The target is a phage tail tube assembly chaperone from Limosilactobacillus, possibly a single domain of it. Its site spans helical residues from F21 to N35, the following loop, helical positions such as F46 and Y91, and the charged stretch from E104 to D111.

Target sequence: MEIYVKLFDKKFNVNVTNKVFRETMLAQKAFAEMNNTAGKSDAEIFDTSIAANKQAVNYLKDTLKLTKKQTDALDNMDFDETMSTANYVCYRAMGMSDEQIEAEKEKVAEDPKK

The binder is an antibody Fv, with heavy and light chains each numbered sequentially.

Starting design: VH: QVQLQQSGAEVKKPGESLKISCEASGYFFRKNYIGWVRQMPGKGLEWMGIININKGKTRYSPPFQGQVTITADRSITTAYLEWSSLKASDTAMYYCARAQVLFSNQSYDPWGQGTLVTVSS VL: DIQMTQSPDSLAVSLGERATINCESSQTLRLGRMPFSYLAWYQQKPGQPPKLLISWGDLRQSGVPDRFSGSGSGTSFTLTISSLQAEDVAVYYCQQSLSGVVTFGQGTRLEIK

Co-folded model of the target and the binder:
Amino acid sequence: MEIYVKLFDKKFNVNVTNKVFRETMLAQKAFAEMNNTAGKSDAEIFDTSIAANKQAVNYLKDTLKLTKKQTDALDNMDFDETMSTANYVCYRAMGMSDEQIEAEKEKVAEDPKK
Amino acid sequence: QVQLQQSGAEVKKPGESLKISCEASGYFFRKNYIGWVRQMPGKGLEWMGIININKGKTRYSPPFQGQVTITADRSITTAYLEWSSLKASDTAMYYCARAQVLFSNQSYDPWGQGTLVTVSS
Amino acid sequence: DIQMTQSPDSLAVSLGERATINCESSQTLRLGRMPFSYLAWYQQKPGQPPKLLISWGDLRQSGVPDRFSGSGSGTSFTLTISSLQAEDVAVYYCQQSLSGVVTFGQGTRLEIK
């Protein structure tokens, strides 16, 4: 499947094998865990956020087959934009279209696309 | 530790206006969403709506659309629930809760302590 | 809107025994091929606000004892307490968020037999 990734302004070929599907499910579970803040100290929340970011970077690297240059560039990119991009790739890998993803975002109090 | 502190209990008369508050404190590194939930005496939980504190954008449950106004003050990480004209049927406990939003899924943690609103006839 | 129906309305379970609470939705809570259900479980003790126990159908929240588990998919979901403790006396609610309008089940009251 061909996916346009805004973060890199580039199209990537993603072959959704059983491995990619499993990695996508694991990434989604890890991102859900980042929101699990009950009873955690500020330090624990920071540690969880760092771990989730590392997972997002590794997921993007492996799934998009990023070059070393592209991977290194992630260190200079915005945290929220990186996490959003990893989620977007997950949703596309699970078979959602861009139109379906946008429609889902509108169900929650999110900013308009612009 | 994330905490939500609600304004104190209110005793009002029908027709009066009211604005109750929910102040979020603790660690917040991401977009903040606050939802409001009504619990009438002896009844279950009713979702009223949600606000993105950072952007001010809202979504309401249909029965509450046009009946209440949810607003926020981003500078003090506070959400508000407002009635222009209270009814006796508005007597309830009102909770705010932080929405954990991933994609379009919402789950709520932590919750405020609740604000009891009594509207006497 | 998606209606959420819990069963039973109340139950009594002996200490150390298994408690099972069911929740049914009027339509599927799975979005396409997503691996998760848009379902959460809450515990509300007398005089207290609700507390999130389970998100995404089966993801136990931090600080929640491992005797609590969520299962099910599609339209049928279960909260299980494997070995009931005295502090588990509460009203339990399921909640969906798939439609963008959140709805709760009517609640299930759990007591010690």
């Amino acid at each position: 499947m061909e996916i346009y990734v805004k973060l890199f302004d580039k199209k990537f070929n993603v072959n959704v094998t059983n491995k990619v599907f499993r990695e996508t499910m694991l990434a989604q579970k890890a991102f859900a865990e980042m929101n699990n803040t009950a009873g955690k100290s500020d330090a624990e929340i920071f540690d969880t956020s760092i771990a989730a970011n590392k997972q997002a970077v590794n997921y993007l690297k492996d799934t998009l087959k990023l070059t070393k240059k592209q991977t290194d560039a992630l260190d200079n990119m915005d945290f929220d934009e990186t996490m959003s991009t990893a989620n977007y790739v997950c949703y596309r890998a699970m078979g959602m279209s861009d139109e379906q993803i946008e429609a889902e975002k509108e169900k929650v109090a999110e900013d308009p696309k612009k | 530790q994330v905490q939500l502190q609600q304004s104190g209990a209110e005793v009002k008369k029908p027709g009066e206006s009211l604005k109750i508050s929910c102040e979020a404190s603790g660690y917040f590194f991401r977009k903040n969403y606050i939802g409001w939930v009504r619990q009438m005496p002896g009844k279950g939980l009713e979702w009223m709506g949600i606000i993105n504190i950072n952007k001010g954008k809202t979504r309401y449950s249909p029965p509450f659309q046009g009946q209440v106004t949810i607003t926020a003050d981003r500078s003090i990480t506070t959400a508000y629930l407002e009635w222009s004209s209270l009814k006796a049927s508005d007597t309830a406990m009102y909770y705010c809760a932080r929405a954990q939003v991933l994609f379009s899924n919402q789950s709520y943690d932590p919750w405020g302590q609740g604000t009891l609103v009594t509207v006497s006839s | 809107d998606i209606q959420m129906t819990q069963s039973p309305d109340s139950l009594a379970v002996s200490l150390g025994e298994r408690a099972t609470i069911n929740c049914e939705s009027s339509q599927t809570l799975r979005l396409g091929r997503m691996p998760f259900s848009y379902l959460a479980w809450y515990q509300q003790k007398p005089g207290q606000p609700p507390k999130l126990l389970i998100s995404w159908g089966d993801l136990r929240q931090s600080g929640v004892p491992d005797r609590f588990s969520g299962s099910g998919s599609g339209t049928s979901f279960t909260l299980t307490i494997s070995s009931l403790q005295a502090e588990d006396v509460a009203v339990y609610y399921c909640q969906q968020s798939l439609s963008g309008v959140v709805t709760f089940g009517q609640g299930t009251r759990l007591e010690i037999k």

All structures and binding effects here are computed, not measured, and may be mistaken. Each variant is built on and compared with the baseline, the best design so far. Binder residues are marked heavy or light; all others are the target's.

The first variant changes light R to P at position 60 and light G to L at position 100, which graze target N36 and K107 respectively. Taken as a pair, the mutations are predicted to disfavor binding strongly. No reliable complex emerges, so contacts cannot explain the loss. Proline and the removal of glycine may both restrict loop shape.

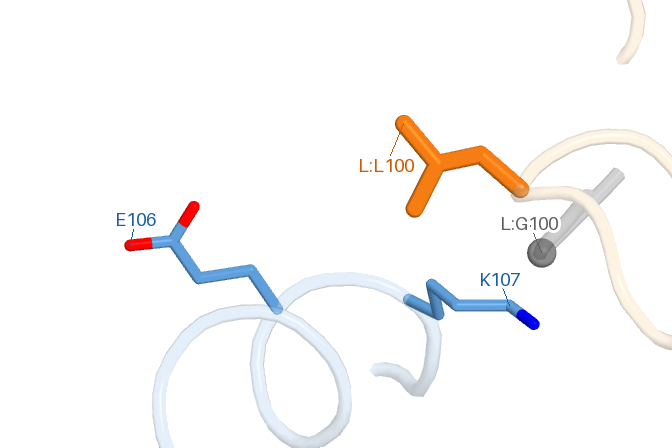
Light G to L at position 100 near target E106 and K107, with the old side chain gray, the new one orange and target residues blue. Here and below, any dashes link polar atoms that lie close in one sampled model; the discussion ignores those that don't recur across predictions.

Next come heavy N to L at position 32, which has no steady contact, and heavy L to H at position 102, which rests on target F31 and A32. The predicted binding verdict: improved. Both mutations enter the baseline. Heavy L32 makes no lasting contact, while heavy H102 keeps the packing and hydrogen-bonds to Q28. A polar ring plausibly suits this partly polar patch, though neither mutation is tested alone.

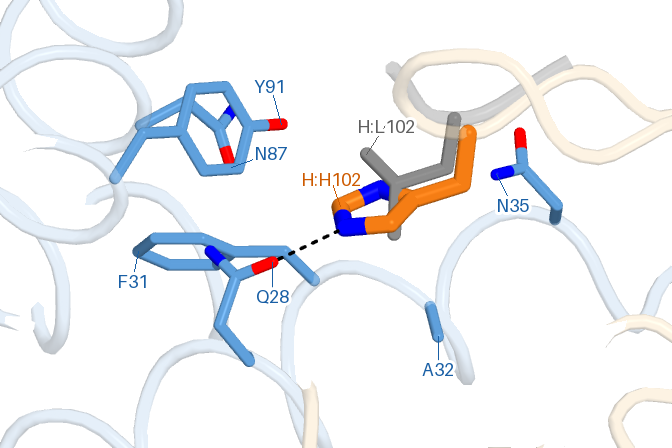
Heavy L to H at position 102, with target Q28, F31 and A32.

Heavy K to Y at position 55 replaces a lysine that forms a salt bridge with target D111. This leaves the modelled hold on the target about as it was, and the baseline stands. Tyrosine lies against D111 and hydrogen-bonds to it, perhaps compensating for the lost charge pair.

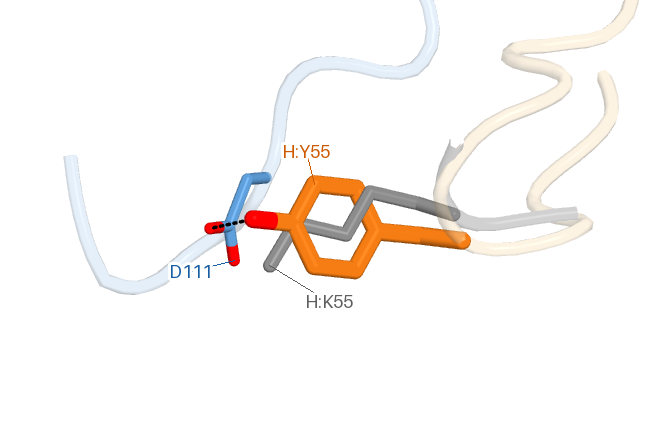
Heavy K to Y at position 55, with target D111.

Heavy R to K at position 59 accompanies heavy F to Y at position 103. The arginine leans on target K107, and the phenylalanine sits among Y91, M96, I101 and E104. Predicted binding after these mutations: sharply reduced. The lysine only brushes the target, and the tyrosine gains N87 but loses M96 and E104. Its hydroxyl may fit poorly in this largely hydrophobic pocket, although either mutation could be responsible.

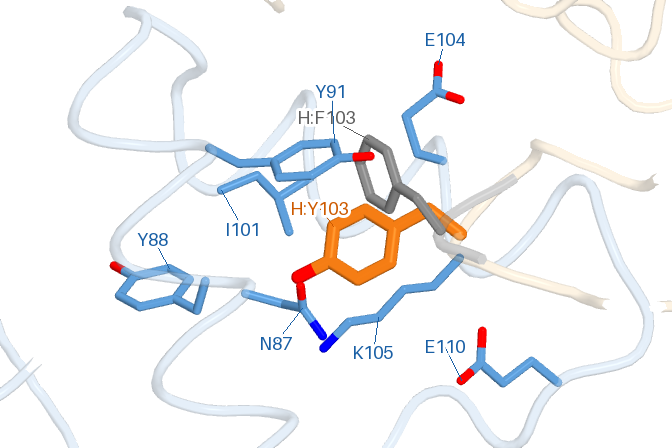
Heavy F to Y at position 103, with target N87, Y91, I101 and E104.

Heavy Y to F at position 33 is paired with light F to V at position 36. The tyrosine skims target V108 to E110, and the phenylalanine covers Q28, K29 and A32. This variant is expected to bind far less avidly than the baseline. Heavy F33 settles against A109 and E110 but has no hydroxyl to offer the acid. Light V36 loses steady contact, probably because it is too short to reach the helix.

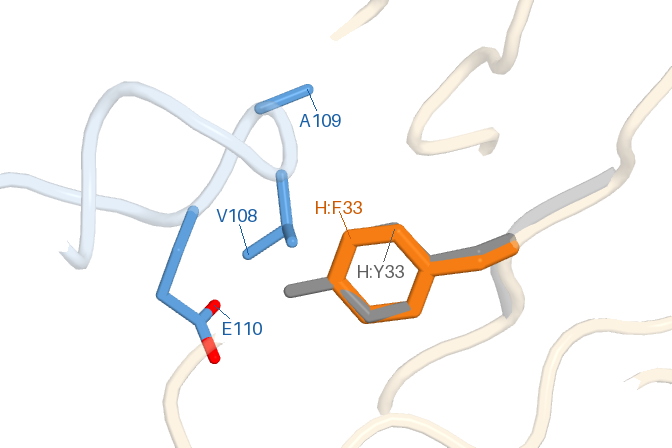
Heavy Y to F at position 33, with target V108, A109 and E110.

Heavy H to L at position 102 reverts the residue that bonds to target Q28 and rests on F31 and A32. With it comes light S to T at position 99, at the fringe of K107. The bottom line of the prediction: much poorer binding. Leucine keeps the packing without the hydrogen bond, and threonine stays peripheral. This supports a role for histidine's polarity without isolating it.

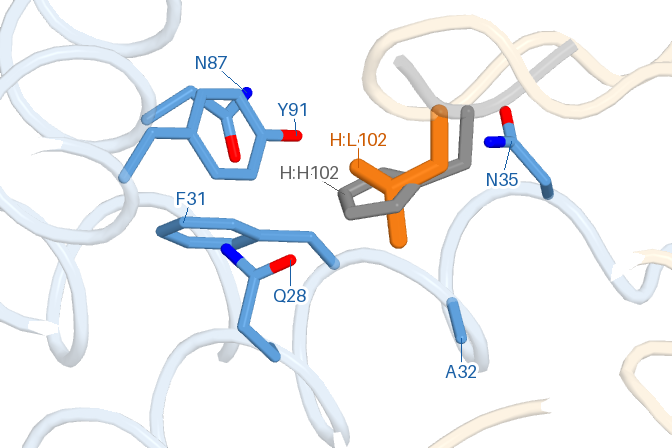
Heavy H to L at position 102, with target Q28, F31 and A32.

Heavy F to V at position 103 shrinks the residue in the target's Y91, M96 and I101 pocket, while light S to W at position 99 enlarges one that grazes K107. Together they appear, in the model, to disfavor binding heavily. The binder cannot be placed with confidence, so an underfilled pocket and a crowding tryptophan are only conjectures.

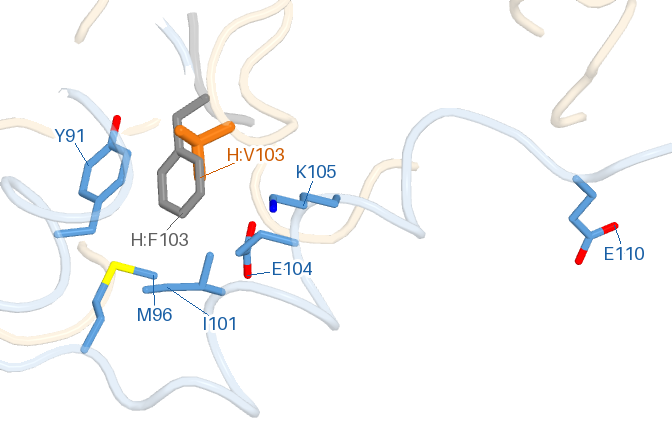
Heavy F to V at position 103, with target Y91, M96 and I101.

Light P to L at position 35 replaces a proline lying against target M25 and Q28. The computed binding verdict: worsened. Leucine retains only M25, and neighboring light F36 loses A32. Proline's rigidity may hold this loop against the helix.

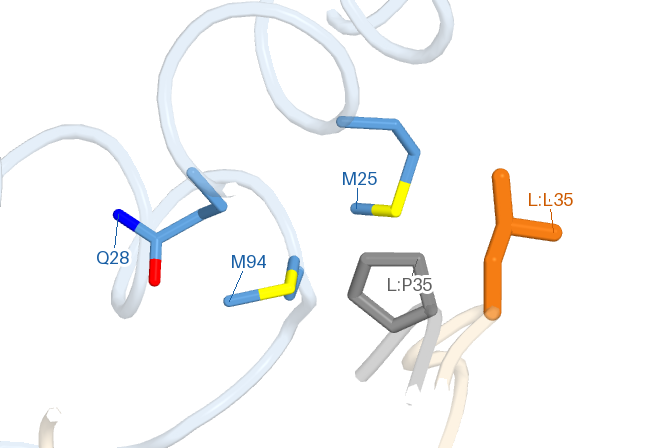
Light P to L at position 35, with target M25, Q28 and M94.

Heavy S to G at position 104 removes a side chain that hydrogen-bonds to target E104 and touches K107. This leaves the predicted hold far looser than the baseline's. No dependable binding geometry is found. Losing the hydroxyl, making the loop more flexible, or both could account for it.

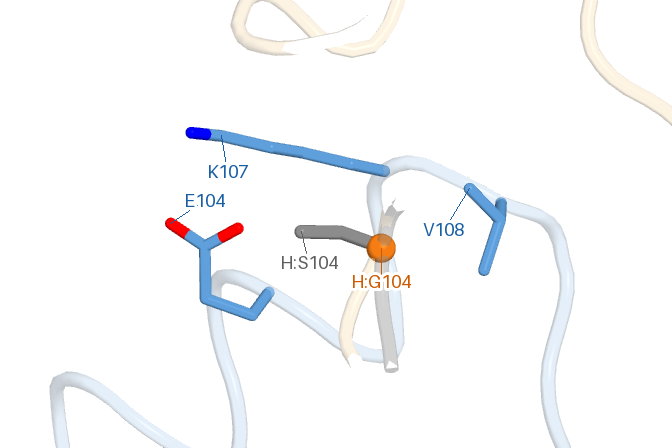
Heavy S to G at position 104, with target E104, K107 and V108.

Heavy K to Y at position 55 returns, again replacing the salt bridge to target D111, now alongside light S to D at position 37, which has no steady contact. Predicted binding after the pair: improved. Both are carried forward. Tyrosine rests on D111, and the aspartate remains off the target. Elsewhere, heavy Q100 and light S62 gain hydrogen bonds to the A38 backbone. Since tyrosine alone is neutral, the aspartate probably contributes, perhaps by shaping its loop.

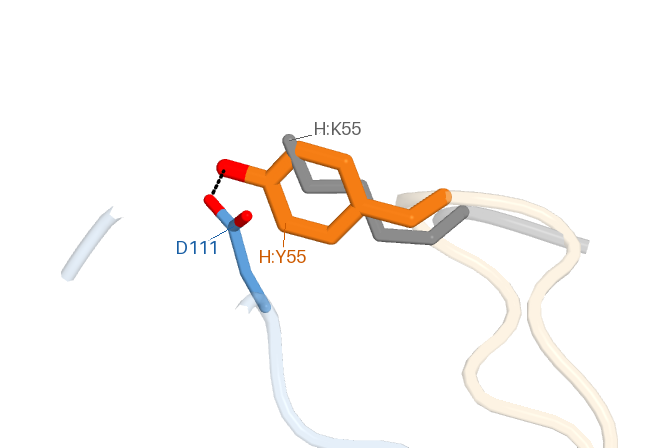
Heavy K to Y at position 55, with target D111.

Heavy K to D at position 57 reverses the charge of a residue that forms a salt bridge with target E106, touches A109 and bonds to the E110 backbone. The variant is predicted to bind much less avidly than the baseline. Only the A109 contact survives. Aspartate is shorter and is probably repelled by this acidic stretch.

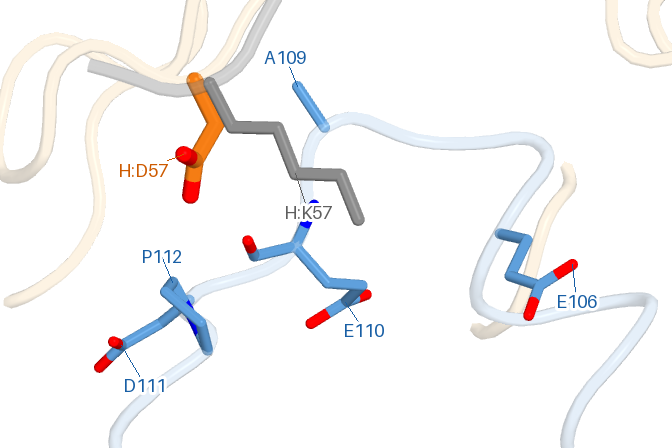
Heavy K to D at position 57, with target E106, A109, E110 and D111.

Heavy Y to M at position 27 comes with heavy S to I at position 104. The tyrosine touches target F46, and the serine bonds to E104 and touches K107. The bottom line, as computed: far poorer binding. Methionine spreads over D42, I45 and F46, while isoleucine meets E104 and V108 without a hydrogen bond. As with glycine, the missing hydroxyl is a plausible cause, though methionine may share the blame.

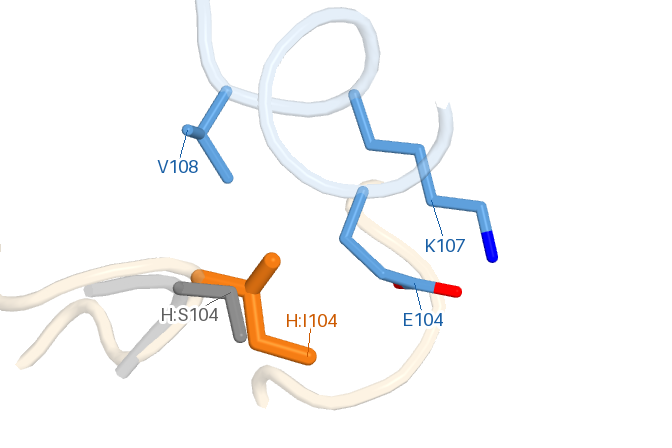
Heavy S to I at position 104, with target E104, K107 and V108.

Light M to E at position 34 and light F to Y at position 36 alter residues that both touch target Q28, with the methionine also reaching Y91 and M94. Jointly, they are predicted to disfavor binding strongly. Glutamate keeps Y91 and M94 and hydrogen-bonds to the former, but tyrosine only grazes K29, and both lose Q28. Placing a charge against hydrophobic side chains may cost more than the new bond returns.

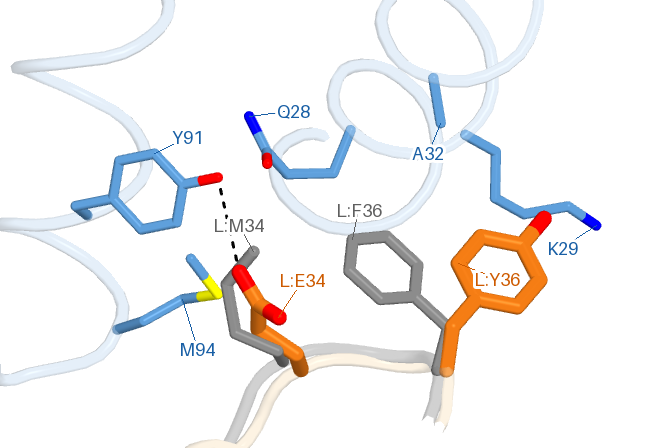
Light M to E at position 34 and light F to Y at position 36, with target Q28, K29, Y91 and M94.

Heavy F to L at position 29 is combined with light L to P at position 31. The phenylalanine contacts target S49 and F79, and the leucine contacts E104. The modelled binding verdict: greatly worsened. Neither replacement holds a steady contact, and heavy Q100 loses its bonds to T37. Lost packing or a loop distorted by proline could explain this.

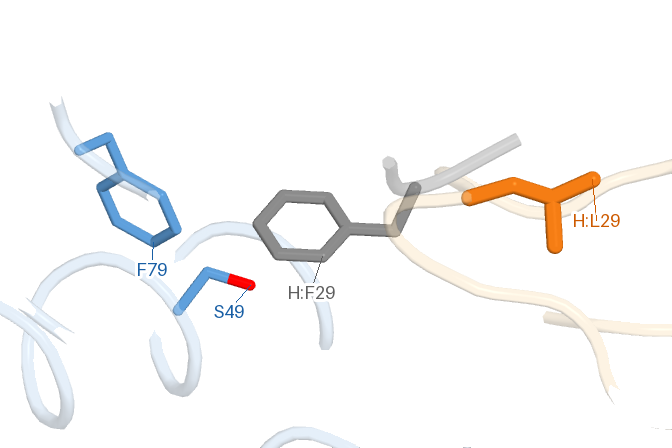
Heavy F to L at position 29, with target S49 and F79.

Light Q to T at position 61 shortens a residue resting on target A38. This leaves the predicted hold tighter, and the variant becomes the baseline. Threonine keeps A38, and light W56 gains N35 and N36, although hydrogen bonds to T37 and A38 are lost elsewhere. The compact side chain may let the light chain settle closer to this loop.

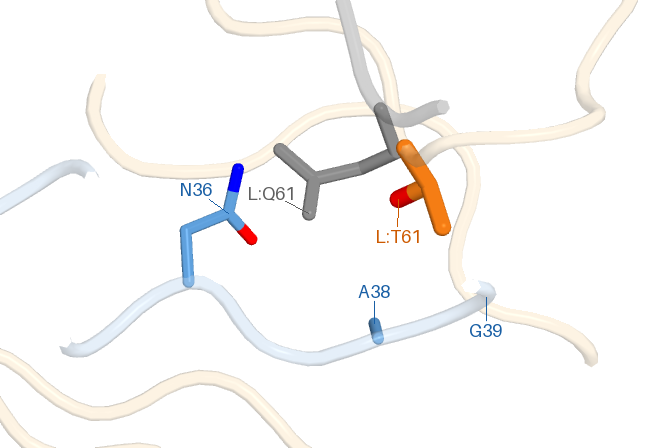
Light Q to T at position 61, with target N36, A38 and G39.

Heavy F to S at position 29 and light L to F at position 59 replace residues now touching target F46 and N36 respectively. Computed binding after these mutations: roughly unchanged, so the baseline stays. Serine loses steady contact, while phenylalanine reaches A32 and E33. The effects may cancel, or both may be small, which would implicate light P31 in the earlier loss.

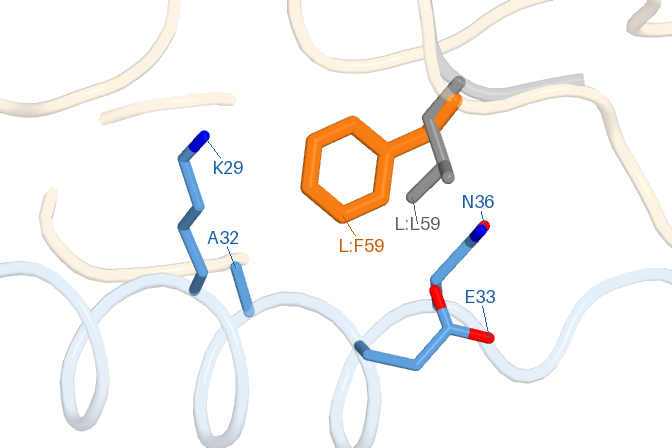
Light L to F at position 59, with target A32, E33 and N36.

Heavy F to E at position 103 replaces the ring among target Y91, M96, I101 and E104, and light L to F at position 59 again replaces the leucine on N36. This variant is expected to bind far less avidly than the baseline. Light F59 touches E33 and N36. Glutamate bonds to N87 and keeps Y91 but leaves the rest of the pocket. Because light F59 is tolerated in the previous pair, the charge in a hydrophobic pocket is the likelier cause.

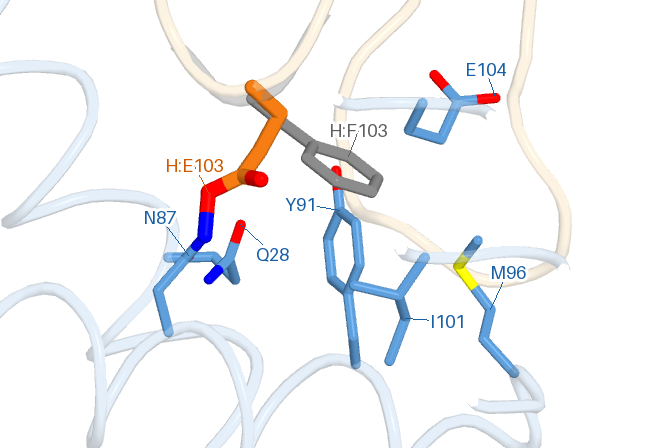
Heavy F to E at position 103, with target N87, Y91, M96 and I101.

The best design overall carries heavy N to L at position 32, K to Y at position 55 and L to H at position 102, plus light S to D at position 37 and Q to T at position 61. It is predicted to bind far better than the start, with a confidently modelled interface.

Final design: VH: QVQLQQSGAEVKKPGESLKISCEASGYFFRKLYIGWVRQMPGKGLEWMGIININYGKTRYSPPFQGQVTITADRSITTAYLEWSSLKASDTAMYYCARAQVHFSNQSYDPWGQGTLVTVSS VL: DIQMTQSPDSLAVSLGERATINCESSQTLRLGRMPFDYLAWYQQKPGQPPKLLISWGDLRTSGVPDRFSGSGSGTSFTLTISSLQAEDVAVYYCQQSLSGVVTFGQGTRLEIK

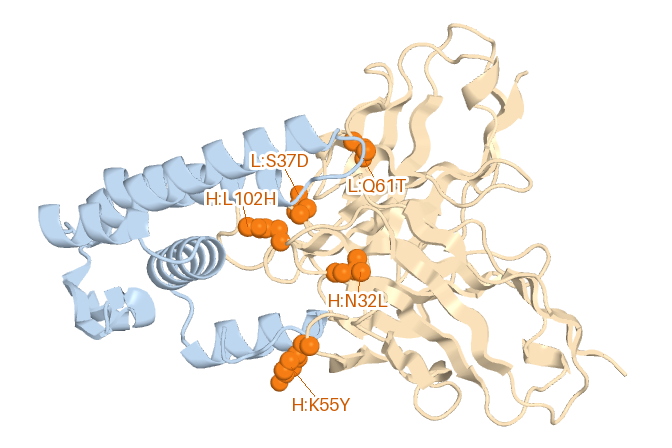
The final complex, with the target pale blue, the binder pale orange and side chains that differ from the start as orange spheres.

For this target, the predictions favor a heavy-chain loop with phenylalanine at 103 in the Y91, M96 and I101 pocket, flanked by histidine at 102 bonding to Q28 and serine at 104 bonding to E104. The acidic stretch favors a positive side chain at heavy 57, while D111 accepts lysine or tyrosine at heavy 55. On the light chain, they favor methionine, proline and phenylalanine at 34 to 36 against the target's helices, and a compact threonine at 61 beside A38. They argue against acids facing E106 or hydrophobic patches, removing the hydroxyl at heavy 104, and replacing the proline at light 35 with leucine. The evidence is firmest for heavy 57, heavy 104, light 35 and light 61, where single mutations shift predicted binding.